Designing a minibinder against bacterial single-stranded DNA-binding protein

The surface covered by this binder consisted mainly of beta strands, with exposed hydrophobic side chains bordered by charged ones. It belongs to bacterial single-stranded DNA-binding protein, which protects unwound DNA during replication and repair.

Target sequence: MASLNKIMIIGNVGRDPELRMTANGKPVTEFSVAVNRIFNDGTSGERREETEWFRVVCWQRLAETAQQLIQKGRLVFVEGRLQTRPWTDREGKERLSVEIIANDFRVLDSRRDREAGMGGPAQEPQPAQAAKAPNGDKPGFDPDEIPF

Starting minibinder, 93 residues: GPEEYEGLDAEETMEKVQRKMEDYLAENPGGESSEEYYGLIVAGLLAQGVYYIPDPDVMDQLIAILREKAEGSPIVMAAYEEQLAVVNALRAQ

Modelled complex:
């Protein structure tokens, strides 16, 4: 019997990625992706827009590519597998971490961006965002911030 | 085939593909691991792209990416090509 664990998303990068090395010397890069959805609120009947946040994890060569190409605000396509990890918080409440283990990603550039000379990875990030150097215990986003 | 989408706008097309995915899973327990269902996922992303992505260059990139994901499977490629014909008709309007 074959099995399939496949997820594909398109959304905007929430934070600049951080490349790190595991104890075994494997590179890993994580970043967040915001995916917007539109639905009708069953109570009010209004059209509403909600943002779903996904943690994307890239390993090895893909991690190095992600460090080079992924920047806050970029539109990206991500393909990978969904991985869940149960954990218990300090208050004893059971939580579920959800991650996409990336197999592939692509940055989606508009024609307007290319014509304005914004192509390529050499574009400088906005200065204020680049000042956020993370501490070791502060990931790109918190599982509690994912709206499920 | 593509004829079942005649007269539908982008939103109706997207909704029709989503229903096909739901019906497939209801009729095929465990079917989420099949190439047939993967083909429906690809078709769904194409249909969602027409509805949500107004920039034609970005949509063209998605079309090319999804072609790459369909290569190597005749079942997935057939679903891709069928839905792409529908998408192209919508974009020509």
């Amino acid at each position: 019997m074959a099995s399939l664990n496949k997820i594909m998303i398109i959304g905007n990068v929430g934070r600049d990625p951080e490349l790190r090395m595991t104890a075994n010397g494997k590179p890993v890069t994580e970043f967040s992706v915001a995916v917007n959805r539109i639905f009708n609120d069953g109570t009010s009947g209004e059209r509403r827009e909600e943002t779903e946040w996904f943690r994307v994890v890239c390993w090895q060569r893909l991690a190095e590519t992600a460090q080079q190409l992924i920047q806050k605000g970029r539109l990206v396509f991500v393909e990978g597998r969904l991985q869940t990890r149960p954990w218990t918080d300090r208050e004893g409440k059971e939580r579920l971490s959800v991650e996409i283990i990336a197999n592939d990603f692509r940055v989606l550039d508009s024609r307007r961006d290319r014509e304005a000379g914004m192509g390529g990875p050499a574009q400088e990030p906005q200065p204020a965002q680049a000042a956020k150097a993370p501490n070791g215990d502060k990931p790109g986003f918190d599982p509690d911030e994912i709206p499920f | 085939g593509p004829e079942e989408y005649e007269g539908l706008d982008a939103e109706e097309t997207m909704e029709k593909v989503q229903r096909k995915m739901e019906d497939y899973l209801a009729e095929n327990p465990g079917g989420e691991s099949s190439e047939e269902y993967y083909g429906l996922i690809v078709a769904g992303l194409l249909a969602q792209g027409v509805y949500y992505i107004p920039d034609p260059d970005v949509m063209d990139q998605l079309i090319a990416i999804l072609r790459e994901k369909a290569e190597g499977s005749p079942i997935v490629m057939a679903a891709y090509e069928e839905q792409l014909a529908v998408v192209n008709a919508l974009r020509a309007q």

Every structure and outcome described here came from computational prediction, and none was measured.

At the start, binder helices 2 and 3 lay over target M8, I10, F77 and L108, and helix 3 also formed salt bridges with the surrounding charges. Each variant was made from the incumbent, the best design up to that point, and compared with it. All mutations were in the binder.

1. Y38W/I65V enlarged a helix 2 aromatic that rested against target K6 and M8, and shortened a helix 3 residue that touched target F77 and R106. The variant scored about level with the starting design, which remained the incumbent. W38 added target I7 to the earlier contacts, V65 kept its partners, and binder D57 lost its salt bridge to target R114. These conservative exchanges apparently preserved enough of the packing.

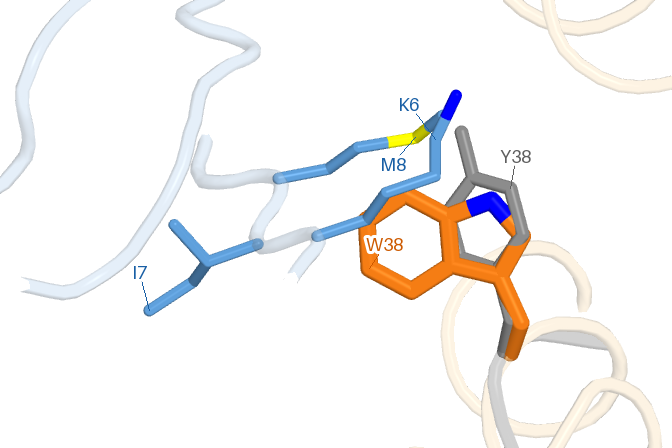
Y38W beside target K6, I7 and M8, with the old side chain gray, the new one orange and target residues blue. These views use one predicted model apiece and draw its polar contacts as dashes; the discussion ignores those that don't recur across predictions.

2. Y38R/K69M put a charge in place of the same tyrosine and removed one from helix 3. There, K69 had lain along target M8 and F77 and formed salt bridges with target E79 and D104. The pair underperformed in silico. No reliable binding arrangement emerged, plausibly because methionine cannot pair with acids, or because arginine brought positive charge near target K6.

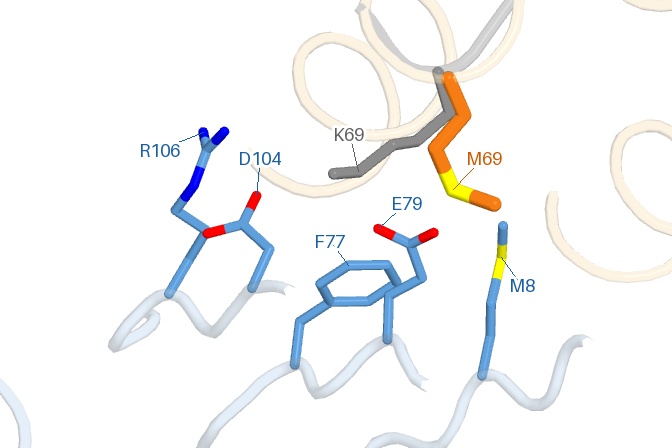
K69M among target M8, F77, E79, D104 and R106.

3. E11L/K69R replaced a helix 1 glutamate that only grazed target R47, and exchanged the salt-bridging lysine for arginine. This variant was inferior by the score, and its position on the target was uncertain. Arginine keeps the charge, but its broad tip may fit poorly near target R106. A cost from E11L was also possible.

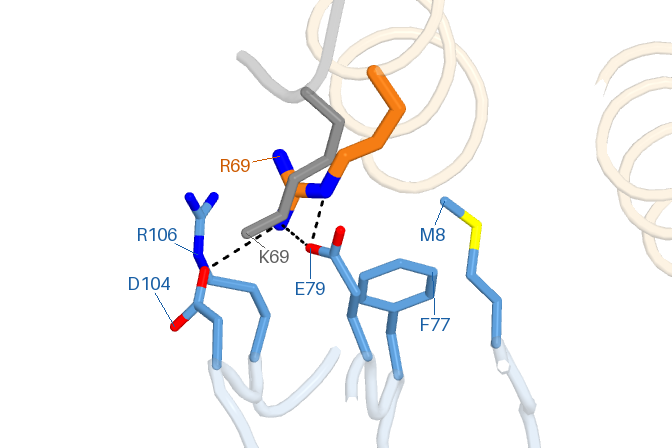
K69R with target E79, D104 and R106, alongside M8 and F77.

4. Y52L/Q61Y changed a helix 2 tyrosine in faint contact with target I38 and a helix 3 glutamine hydrogen-bonded to the backbone of target D109. It scored below the incumbent and gave no dependable complex. Tyrosine, being longer and stiffer than glutamine, may have been unable to reproduce that bond.

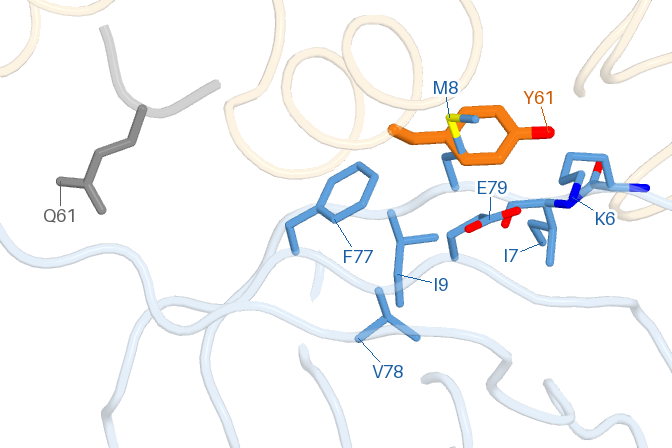
Q61Y, shown with target K6 to I9 and F77 to E79.

5. I53N/D55A altered the loop between helices 2 and 3, where I53 had no consistent partner and D55 touched target S110. The variant underperformed and could not be placed reliably. The sparse earlier contacts did not explain this, although a change in loop shape was conceivable.

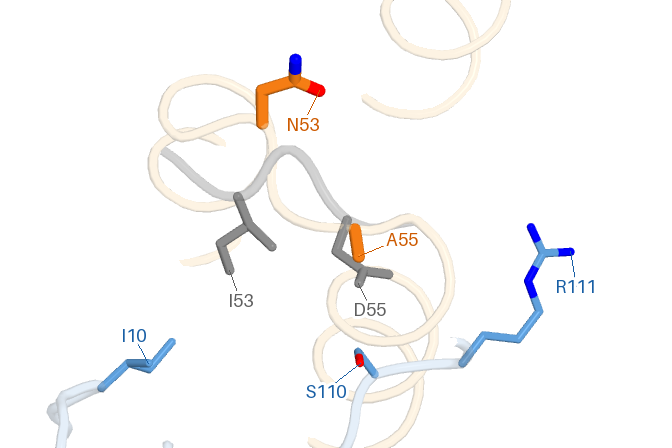
I53N and D55A with target I10, S110 and R111.

6. M14Y/Y51V replaced a helix 1 methionine that made no lasting target contact and a helix 2 tyrosine that brushed target R47. It scored above the starting design and became the incumbent. Y14 lay against target R37 and I38 and hydrogen-bonded to the backbone of N36, while V51 had no regular partner. Binder E11, E12 and E15 gained contacts with target I38, R47 and F39, respectively, although binder D55 and D57 lost some packing. The gain probably came from drawing helix 1 into the interface, but neither mutation was tested alone.

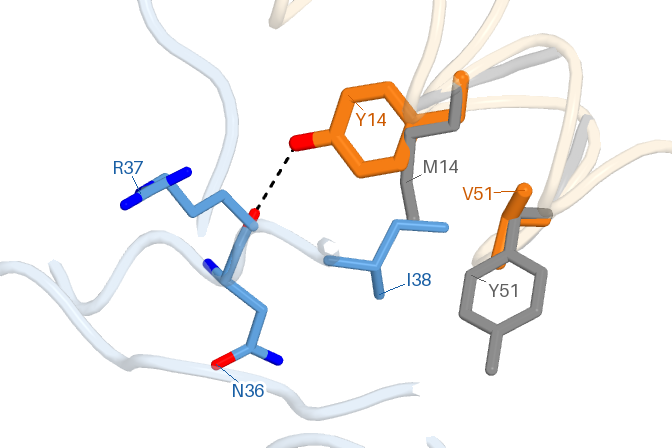
M14Y and Y51V with target N36, R37 and I38.

7. E35F/I53K changed a helix 2 glutamate at the fringe of target L4 and the loop isoleucine, which in the new incumbent rested on target L75. The result was far inferior by the score. With no trustworthy complex to inspect, one likely reason was that a charged lysine made a poor partner for the nonpolar leucine.

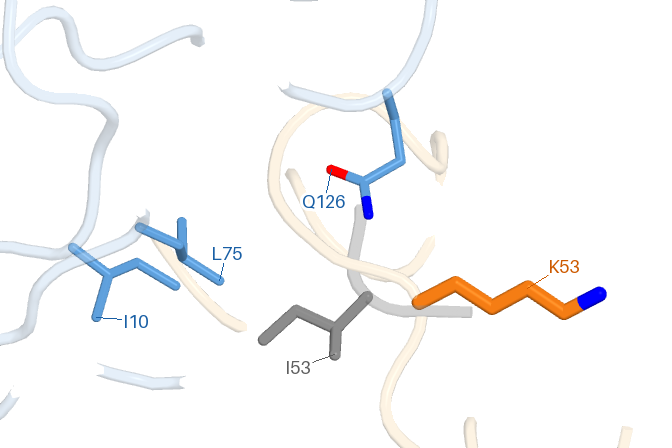
I53K with target I10, L75 and Q126.

8. E15K/Y38P reversed the charge of a helix 1 residue that touched target F39 and hydrogen-bonded to N40, and replaced the tyrosine lying on target K6. It scored far below the incumbent, and the binding arrangement was unresolved. Proline lacks the backbone NH used in helical hydrogen bonds and may have distorted helix 2, while lysine may have been repelled by nearby target arginines.

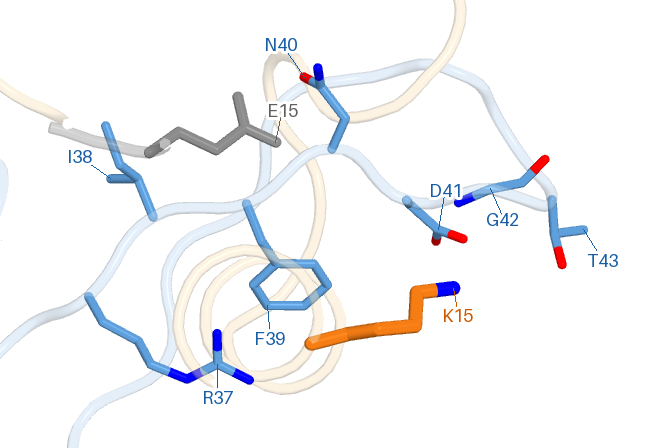
E15K beside the target segment from R37 to T43.

9. Y14I/K69R exchanged the tyrosine contacting target N36 to I38 and the lysine paired with target E79 and D104. The variant underperformed by a wide margin, with no credible placement. Isoleucine lacks the reach and hydroxyl of tyrosine, which may have mattered. K69R had again accompanied a decline, though its own share remained unknown.

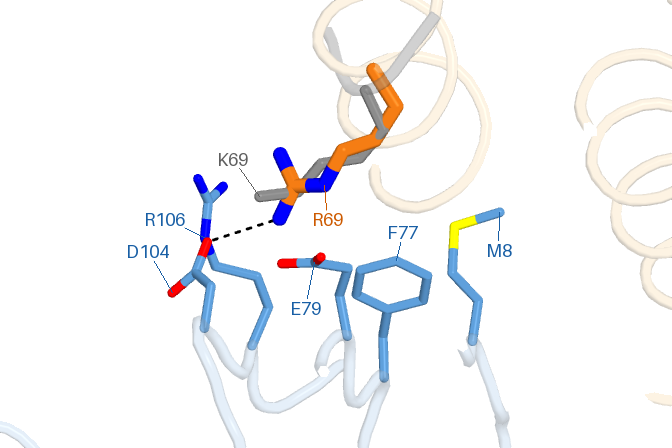
K69R surrounded by target M8, F77, E79, D104 and R106.

10. E15I/L66F made the glutamate beside target F39 and N40 hydrophobic and enlarged a helix 3 leucine that skimmed target M8 and F77. It was inferior to the incumbent by the score. I15 met target I38 and F66 met target F77, but the hydrogen bonds to target N40 disappeared, as did that from binder Y14 to target N36. Salt bridges from binder E12 and E22 to target R47 and R37 also went. The new packing may not have repaid these polar losses.

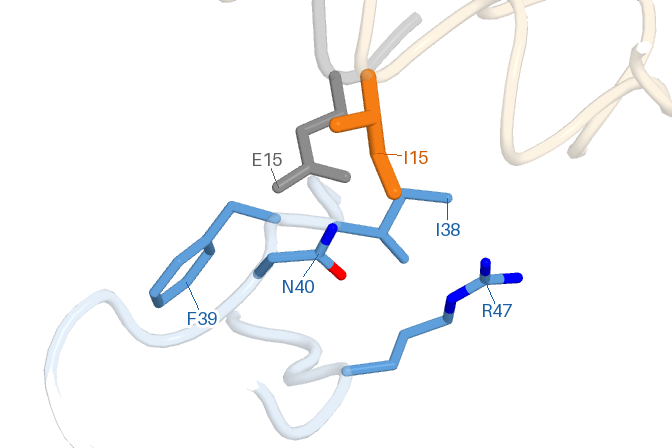
E15I near target I38, F39, N40 and R47.

11. I53W/Q61V placed a large ring at the loop position touching target L75 and shortened the glutamine bonded to target D109. The pair scored far below the incumbent and yielded no reliable complex. Valine has no side-chain group for that hydrogen bond, and tryptophan may have crowded the loop against the target.

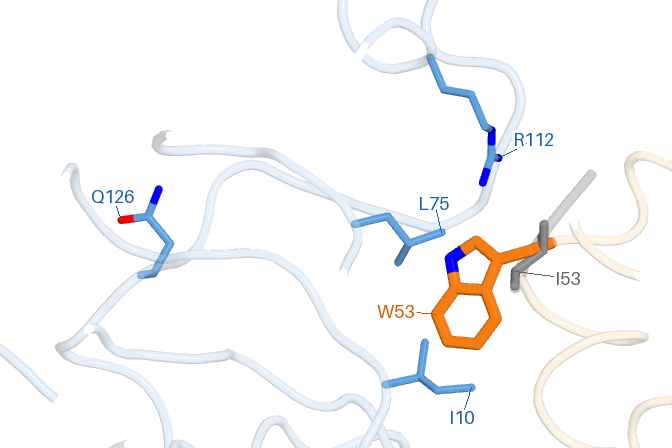
I53W with target I10, L75, R112 and Q126.

12. E11A/L45Y trimmed a glutamate that touched target I38 and formed a salt bridge with R47, and enlarged a helix 2 leucine seated on target M8, I9 and I10. In silico it underperformed badly, leaving the binder's position in doubt. Tyrosine may have been too bulky between helix and strand, and alanine could not maintain the charge pair.

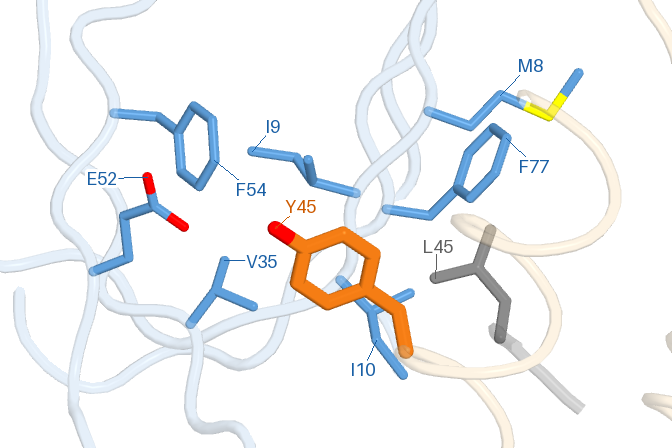
L45Y with target residues including M8, I9, I10 and F77.

13. P54T/Q61Y replaced a loop proline without a stable target contact, together with the glutamine bonded to the backbone of target D109. This variant was far inferior by the score and had no well-defined placement. Every replacement of Q61 had accompanied a decline, suggesting that its hydrogen bond mattered, although threonine could also have loosened the loop.

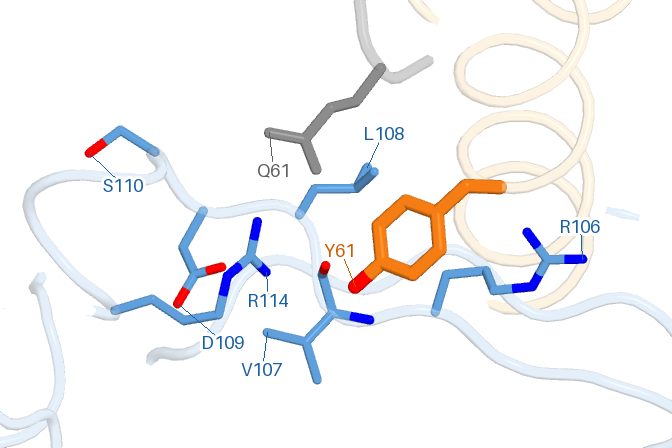
Q61Y beside target R106 to S110 and R114.

14. Y14V/K69G shrank the tyrosine lying on target R37 and I38 and removed the side chain that reached across target M8 and F77 to E79 and D104. It scored far below the incumbent. No convincing complex was predicted, probably because separate parts of the interface lost contacts together. Glycine also tends to destabilize helices.

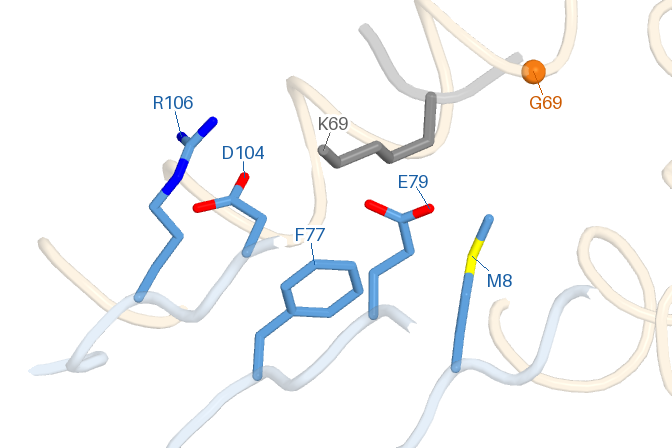
K69G with target M8, F77, E79, D104 and R106.

15. S33N/L62Y changed a loop serine touching target L4 and a helix 3 leucine resting on target I10. The variant greatly underperformed, and its contacts could not be assigned with confidence. As at binder position 45, a long, polar-tipped ring may have fitted poorly where leucine met the hydrophobic strand surface.

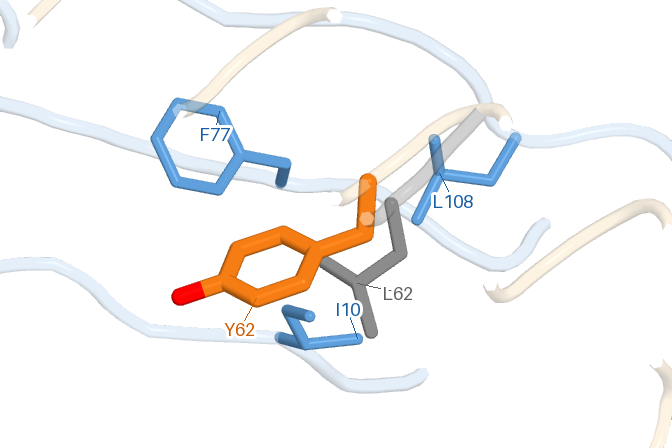
L62Y with target I10, F77 and L108.

16. D9Q/Y52F neutralized a loop aspartate paired with target R47 and removed the hydroxyl from a tyrosine that now touched target N36 and hydrogen-bonded to E49. It outperformed the incumbent in silico, and both mutations were carried forward. F52 lay along target N36, R37 and I38, whereas Q9 had no persistent partner. Binder E12 lost its salt bridge to target R47, and binder Y14 its contacts with target N36 and R37. Better seating of the less polar ring may have outweighed those losses, although its effect was not isolated.

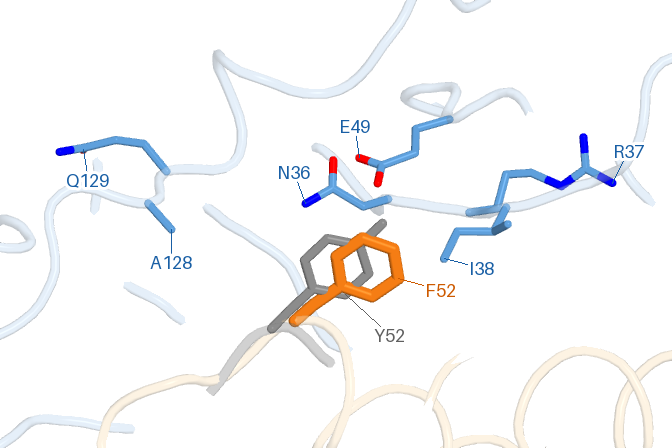
Y52F with target residues including N36, R37, I38 and E49.

17. F52Y/L66Q returned the hydroxyl to the ring on target N36 to I38 and put a polar amide in place of the leucine at the edge of target F77. The variant scored far below the incumbent, with no dependable arrangement. Since earlier incumbents had accommodated Y52, suspicion fell mainly on Q66, which may have disturbed hydrophobic packing around helix 3.

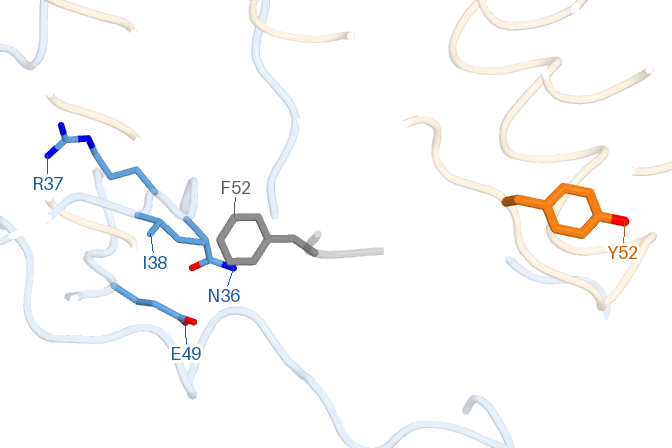
F52Y beside target N36, R37, I38 and E49.

18. Q9D/E15L restored aspartate at a loop position with no regular target contact and replaced a glutamate that by now only brushed target I38 and N40. It was far superior by the score and became the incumbent. L15 settled against target I38, D9 did not recover its salt bridge, and binder L45 lost contact with target I10. Hydrophobic cover for target I38 was a plausible benefit, though Q9D may have contributed. Isoleucine had reached the same residue in variant 10 without an overall gain, but it favors helices less than leucine, came with L66F, and replaced a glutamate that was still hydrogen-bonded.

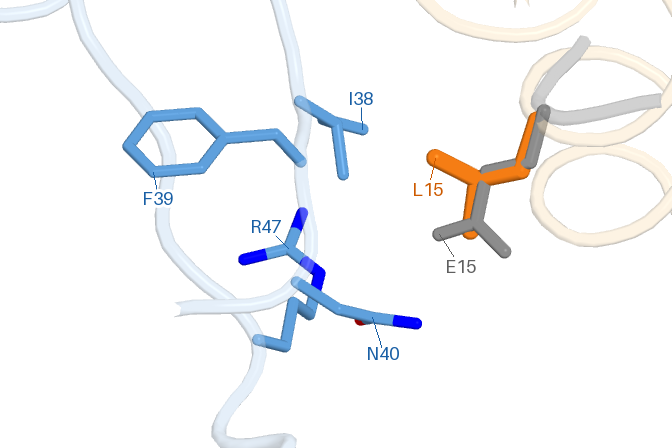
E15L near target I38, F39, N40 and R47.

Variant 18 was the best design overall and scored far above the start, from which it differed by M14Y/E15L/Y51V/Y52F.

Final sequence: GPEEYEGLDAEETYLKVQRKMEDYLAENPGGESSEEYYGLIVAGLLAQGVVFIPDPDVMDQLIAILREKAEGSPIVMAAYEEQLAVVNALRAQ

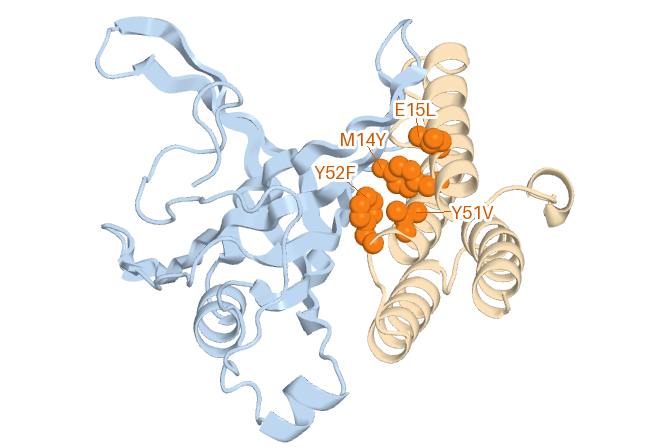
The final complex, with the target pale blue, the binder pale orange and side chains that differ from the start as orange spheres.

The predictions favored a binder that covered the target's M8, I10, F77 and L108 with aliphatic side chains, supplied by binder I41, L45, V58, L62 and I65. At the margins, they favored an aromatic at binder position 38 against target K6 and M8, and isoleucine at position 53 against target L75. Around target I38, the preferred combination was tyrosine at binder position 14, leucine at 15 and phenylalanine at 52.

The favored polar contacts joined binder K69 to target E79 and D104, binder E68 to target R106, binder E11 to target R47, and binder Q61 to the backbone of target D109. Because mutations came in pairs, warnings about single positions remain inferences. With that limit, the predictions argued against replacing K69 or Q61, shrinking Y14, putting tyrosine at 45 or 62, making 53 or 66 polar or much bulkier, and introducing proline or glycine into the interface helices.